Interviewer: Which surface does the binder cover on this Burkholderia HNH endonuclease family protein?

The target sequence is MSRLTKAQREQVRQMFGGRCAYCGTELAQRWHVDHVDPVVRAVETKRAEGGQWRLVGGPPRHPERDVESNWMPSCPPCNISKGQMSLEQWRRWLAGHVASLNAYHPIYRLAKCYGLVQETGASVVFHFERVAARAVLSGAVQ

The starting minibinder is GLRVKVTIEKDDDDSEYSIIVDISDDDNDLDDDAINYIVDKVVDKIAEHPGRVTTIDLTFNNYSDDMEEEILELLEELKNFFQ

Co-folded model of the target and the binder:
Amino acid sequence: MSRLTKAQREQVRQMFGGRCAYCGTELAQRWHVDHVDPVVRAVETKRAEGGQWRLVGGPPRHPERDVESNWMPSCPPCNISKGQMSLEQWRRWLAGHVASLNAYHPIYRLAKCYGLVQETGASVVFHFERVAARAVLSGAVQ
Amino acid sequence: GLRVKVTIEKDDDDSEYSIIVDISDDDNDLDDDAINYIVDKVVDKIAEHPGRVTTIDLTFNNYSDDMEEEILELLEELKNFFQ
């Protein structure tokens, strides 16, 4: 896997004006270069005695995906939660959080019951998708 | 019930860390809901630390051989968090 130069890393950070490509929040000092289409690391499973298991990360299965067209700036929460999922797998996972909150989090159900939160039914739309859509509406792209 | 403890090692100043997961399931019933709960606890802990995960260590304190299939399913879910 190739290592980004300092200049390359800064170019990635500035792709969306110092914002996360996914959620659009301003990037802090700690941020990640994400592979939109993941390189998918081989993960070795090791078993020890008595109910002990270890996962050990290894080399990427798709090192050819480490190219500039596949790099995005991401904040830690987005980068970590996406992990090695495809973009569409991650979109579905994000969209499922409301069901999980209702199933496992009584405090969320109470907040909803008392009108402190409302479920909008909104689709997950990433910041880079919104930027692309704005460019089309402005007539900058065919 | 199901009790899950997630901790991080070597997370203070390094860009890489290990996650340690201790799982106790008195009912020996590691169903899909339990797997999702464990995964959510791991995600919450990972979100607290910006570094890269290099290992995940799991201990099942009330382990029995008939849990192996469910444990393997959980392990497959956790592999998604290696970057």

Designer: It covers a pair of strands, around target residues R41 to G58, and a neighbouring helical patch running from P77 to Y104. All the structures and outcomes here are computed, not measured.

Interviewer: With the starting design as the baseline, should I56R be avoided?

Designer: Yes, predicted binding drops sharply. Binder I56, on the third strand, makes a backbone hydrogen bond to target L55 and packs against it. With arginine, no reliable complex emerges, probably because a long, charged side chain suits that hydrophobic spot poorly.

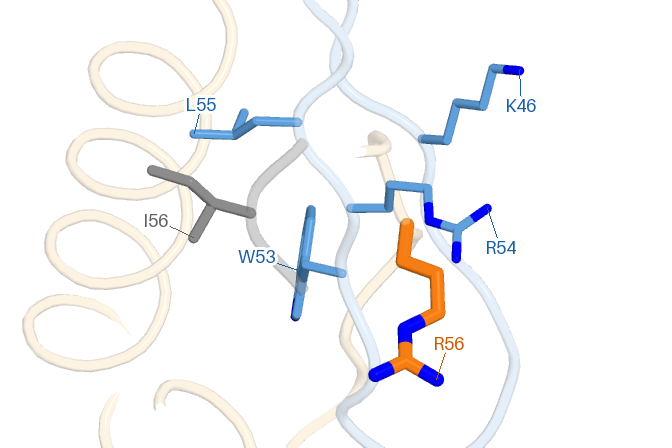
I56R overlaid on the baseline pose near target W53, R54 and L55, with the old side chain gray, the new one orange and target residues blue. Dashes in these pictures mark polar contacts in a single prediction; the description keeps to bonds found in a majority of the models.

Interviewer: Does the binder bind better with L75Y?

Designer: No, it is predicted to bind far worse. Binder L75, on the second helix, rests against target W53 and L55. The tyrosine design has no dependable pose, which suggests too little room for a large ring with a polar tip.

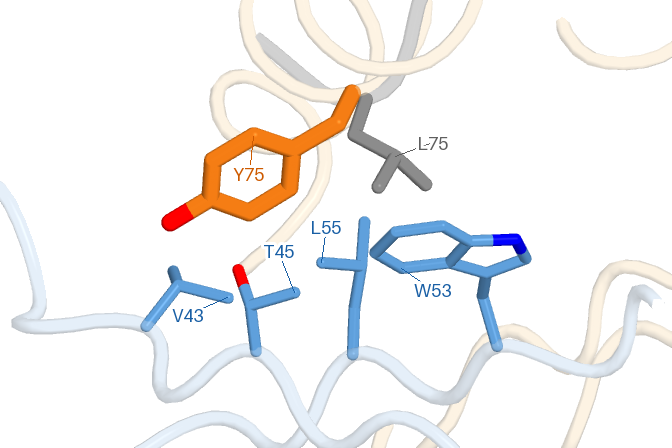
L75Y overlaid on the baseline pose near target V43, T45, W53 and L55.

Interviewer: Is N80H tolerated without loss of affinity?

Designer: Yes, predicted affinity is about unchanged. Binder N80, late in the second helix, has a backbone hydrogen bond to target Q84, whereas histidine only grazes G83 and Q84. Binder K79 also loses its bond to Q84, so these links seem dispensable.

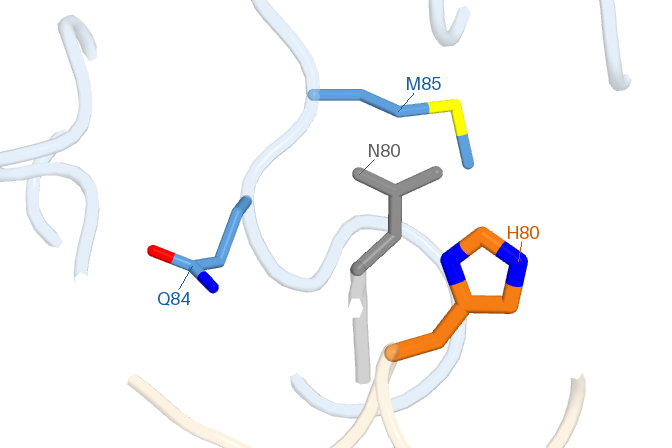
N80H beside target Q84 and M85.

Interviewer: True or false: with I46T, the binder no longer binds as well as the baseline.

Designer: False; it is predicted to bind about as well. Binder I46, on the first helix, leans on target I80, while the smaller, more polar threonine finds no lasting contact. New packing elsewhere, including binder Y63 on target W53, may offset the loss.

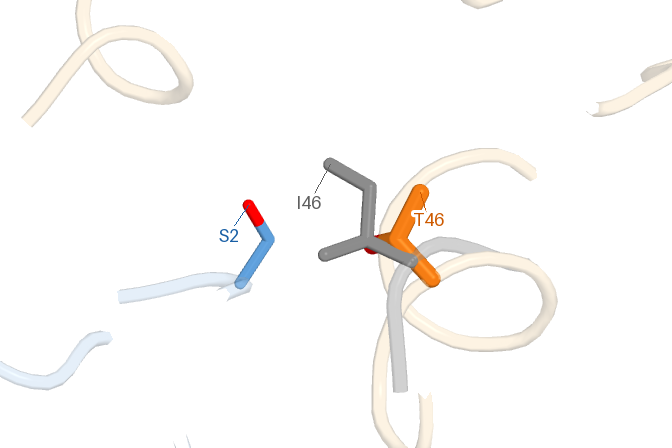
I46T with target S2, the old binder overlaid on the new pose.

Interviewer: Is R52K harmful or helpful to the complex?

Designer: Neither; the prediction is roughly neutral. Binder R52 sits in a loop near target R41, positive beside positive. Lysine keeps that charge, so any repulsion presumably remains.

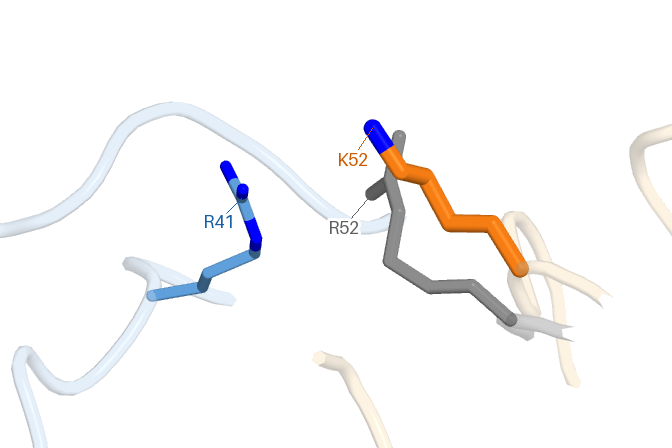
R52K beside target R41.

Interviewer: Would the T59H design bind better or worse than the baseline?

Designer: Neither; it is expected to bind about the same. Threonine and histidine both lie against target Q52 from the binder's third strand, so the ring seems to fit without adding anything.

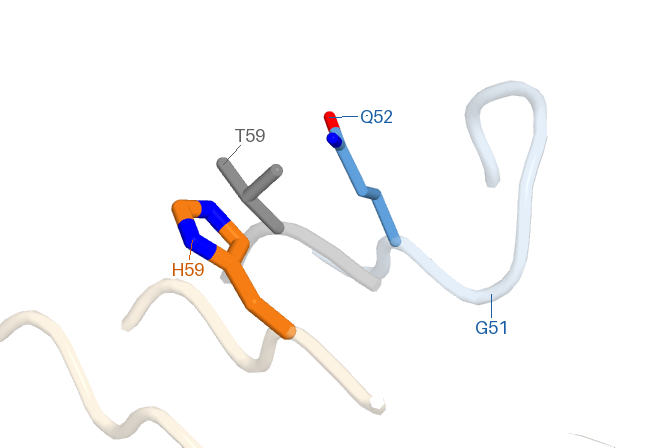
T59H beside target G51 and Q52.

Interviewer: Should A47I be avoided?

Designer: No, it boosts predicted binding and joins the baseline. Binder A47, on the first helix, only brushes target I80, but isoleucine reaches P77. The larger hydrophobic side chain probably fills space on that nonpolar patch. Elsewhere, binder Y63 gains contact with target W53 as binder E68 and L72 lose it.

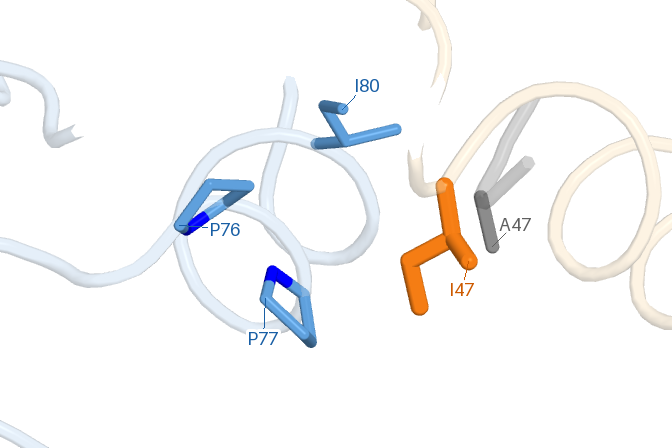
A47I beside target P76, P77 and I80.

Interviewer: Does the binder bind better with L58V?

Designer: No, the prediction is much worse, with no credible bound arrangement. Binder L58, on the third strand, makes a backbone hydrogen bond to target W53. Valine could make that bond too, so the contacts don't explain the result. Its shorter, branched shape may disturb the packing that holds the strand.

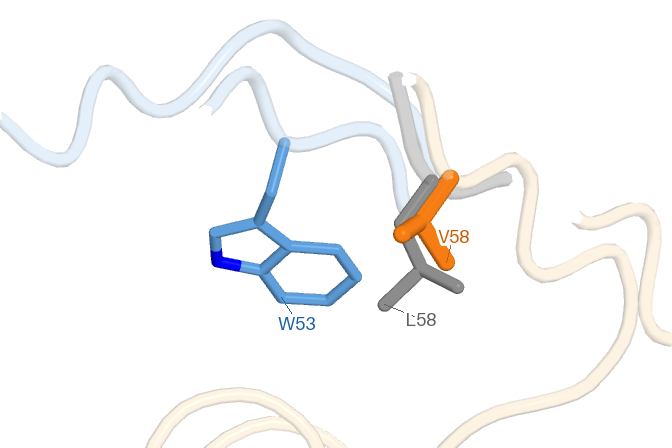
L58V overlaid on the baseline pose near target W53.

Interviewer: Is T55F tolerated without loss of affinity?

Designer: No, predicted affinity falls steeply. Binder T55, on the same strand, only lightly touches target L55 and V56 in this baseline. With phenylalanine the complex cannot be placed reliably. Bulk or the lost hydroxyl could be responsible, but such light contacts don't settle it.

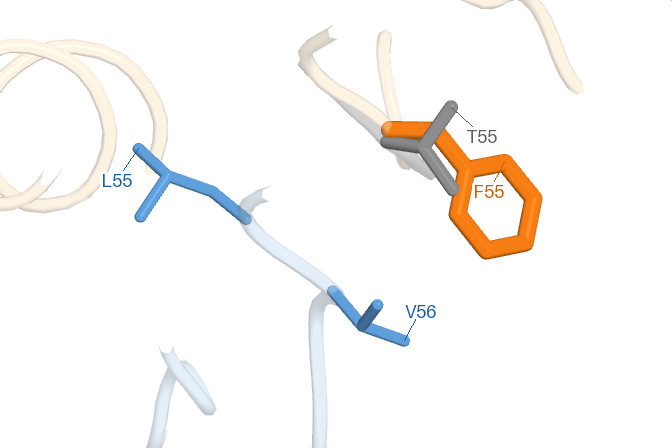
T55F overlaid on the baseline pose near target L55 and V56.

Interviewer: True or false: A34M makes the binder bind less well than the baseline.

Designer: False; modelled binding holds level. Binder A34, on the first helix, nestles against target Y104 and hydrogen-bonds to it through the backbone. Methionine keeps neither contact. Meanwhile target R47 trades a hydrogen bond from binder Y63 for a salt bridge with binder D65, one of several shifts that may even out.

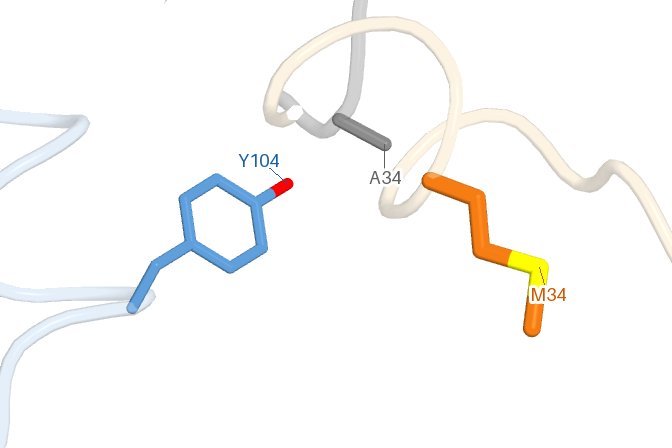
A34M beside target Y104.

Interviewer: Is L75A harmful or helpful?

Designer: Neither; it is computed as roughly neutral. Alanine keeps leucine's contact with target L55 but loses W53, which binder L58 and E68 now pack against. Taken with the tyrosine result, this suggests the position accepts shrinking more readily than enlarging.

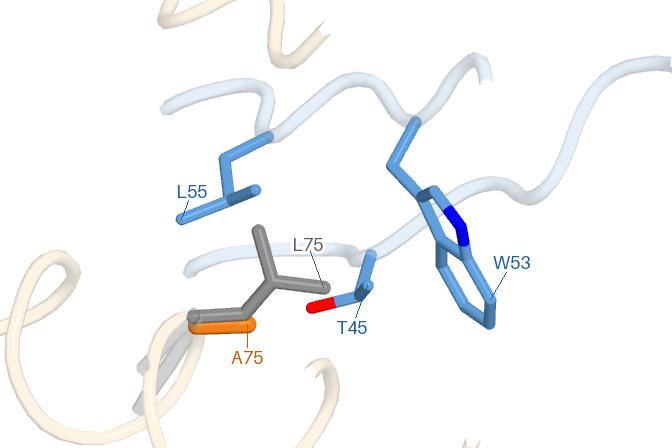
L75A beside target T45, W53 and L55.

Interviewer: Would the E48Y design bind better or worse?

Designer: Neither; the prediction is about the same. Binder E48, on the first helix, makes a backbone hydrogen bond to target R30. Tyrosine keeps it and adds packing on P76 and P77. However, binder D40 loses its hydrogen bond to target S100, which may cancel the gain.

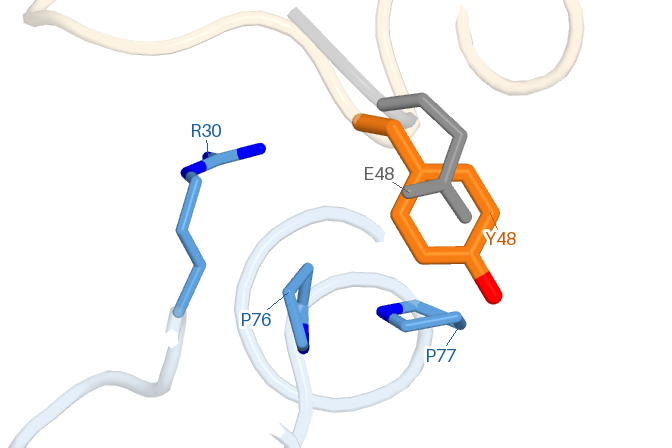
E48Y beside target R30, P76 and P77.

Interviewer: Should D40E be avoided?

Designer: No, predicted binding improves, and the baseline now carries it along with A47I. Binder D40, on the first helix, hydrogen-bonds to target H97 and S100. Glutamate keeps both bonds and also packs against H97, so its extra methylene probably offers a closer fit with the same charge. Binder K79 also gains a hydrogen bond to target T45.

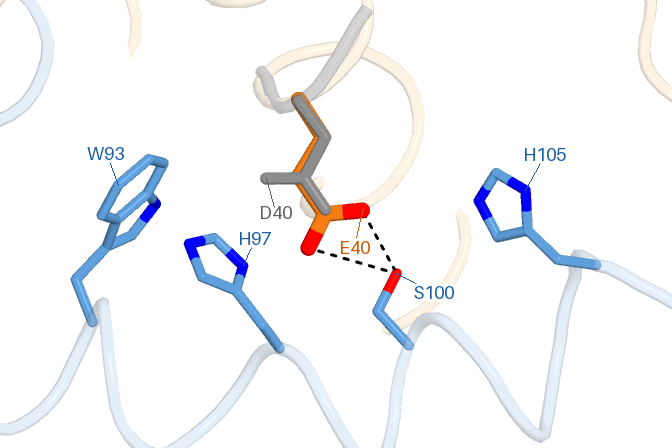
D40E beside target W93, H97, S100 and H105.

Interviewer: Does the binder bind better with T55I?

Designer: No, it is predicted to be far worse. Binder T55 now rests on target V56, yet isoleucine, seemingly a natural partner for valine, yields no trustworthy pose. Like phenylalanine, it is larger than threonine and lacks the hydroxyl, so either size or polarity could matter.

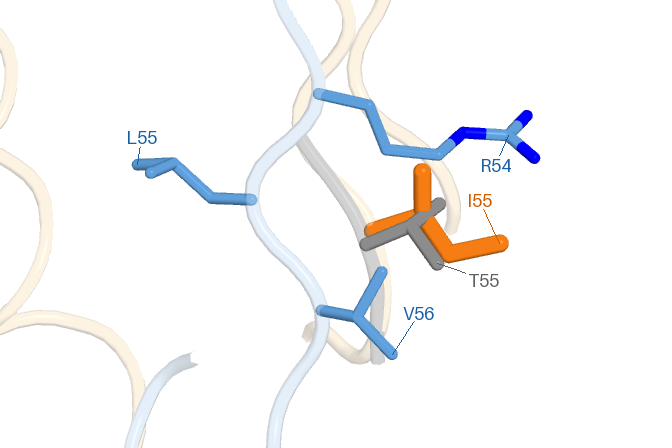
T55I overlaid on the baseline pose near target R54, L55 and V56.

Interviewer: Is P50G tolerated without loss of affinity?

Designer: Yes, expected affinity holds steady. Binder P50, in the loop after the first helix, just skims target R30, and glycine skims R30 and I80. Proline's rigidity seems unnecessary at this fringe of the interface.

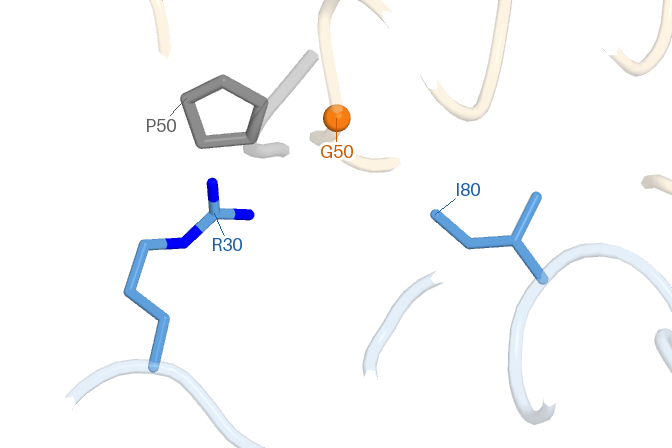
P50G beside target R30 and I80.

Interviewer: True or false: with F82V, the binder no longer binds as well as the baseline.

Designer: False; it is predicted to bind better, so the mutation is kept. Binder F82, in the terminal loop, sits against target V43, L55 and G57, with a backbone hydrogen bond to Q84. Valine gives up G57 and that bond, keeps V43 and L55, and adds V56. The compact side chain may seat the tail better, since binder F81 now reaches target G83.

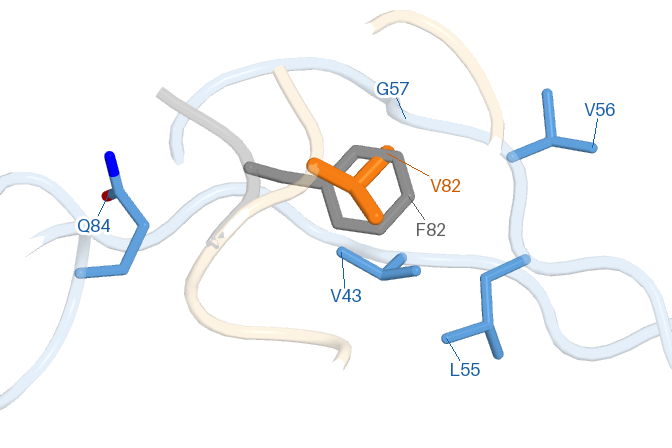
F82V beside target V43, L55, V56, G57 and Q84.

Interviewer: Which design is best overall?

Designer: The one combining D40E, A47I and F82V. It has a confidently modelled interface and is predicted to bind far better than the start.

Its sequence is GLRVKVTIEKDDDDSEYSIIVDISDDDNDLDDDAINYIVEKVVDKIIEHPGRVTTIDLTFNNYSDDMEEEILELLEELKNFVQ

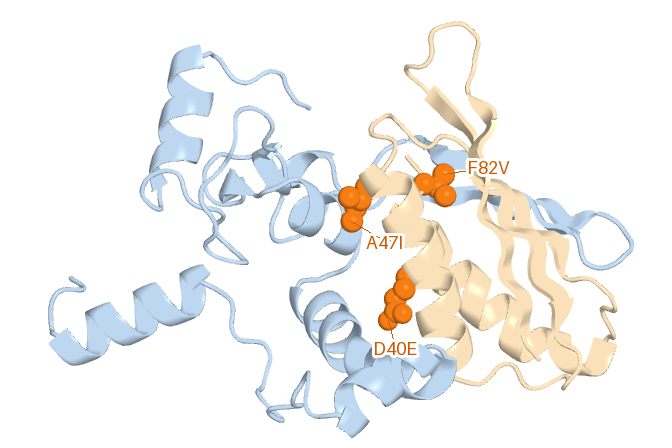
The final complex, with the target pale blue, the binder pale orange and side chains that differ from the start as orange spheres.

Interviewer: What does this target want from a binder?

Designer: The predictions favor a strand that pairs with the target's own, through backbone hydrogen bonds from binder T54, I56, L58 and F60 to target G57, L55, W53 and G51. Binder D57 and E68 add salt bridges to target R54 and R47. On that strand, the models prefer threonine at 55, isoleucine at 56 and leucine at 58, and argue against larger hydrophobic residues at 55, arginine at 56 and valine at 58.

Over target V43, W53 and L55, they favor aliphatic side chains of modest size: valine at binder position 82, and leucine or alanine at 75, where tyrosine is best avoided. On the helical patch, they favor isoleucine at binder position 47 against target P77 and I80, and glutamate at 40 for target H97 and S100.

Binder positions 34, 46, 48, 50, 52, 59 and 80 each accept the one substitution tried. Extra contact alone does not ensure better predicted binding; each side chain's size and chemistry need to suit its site.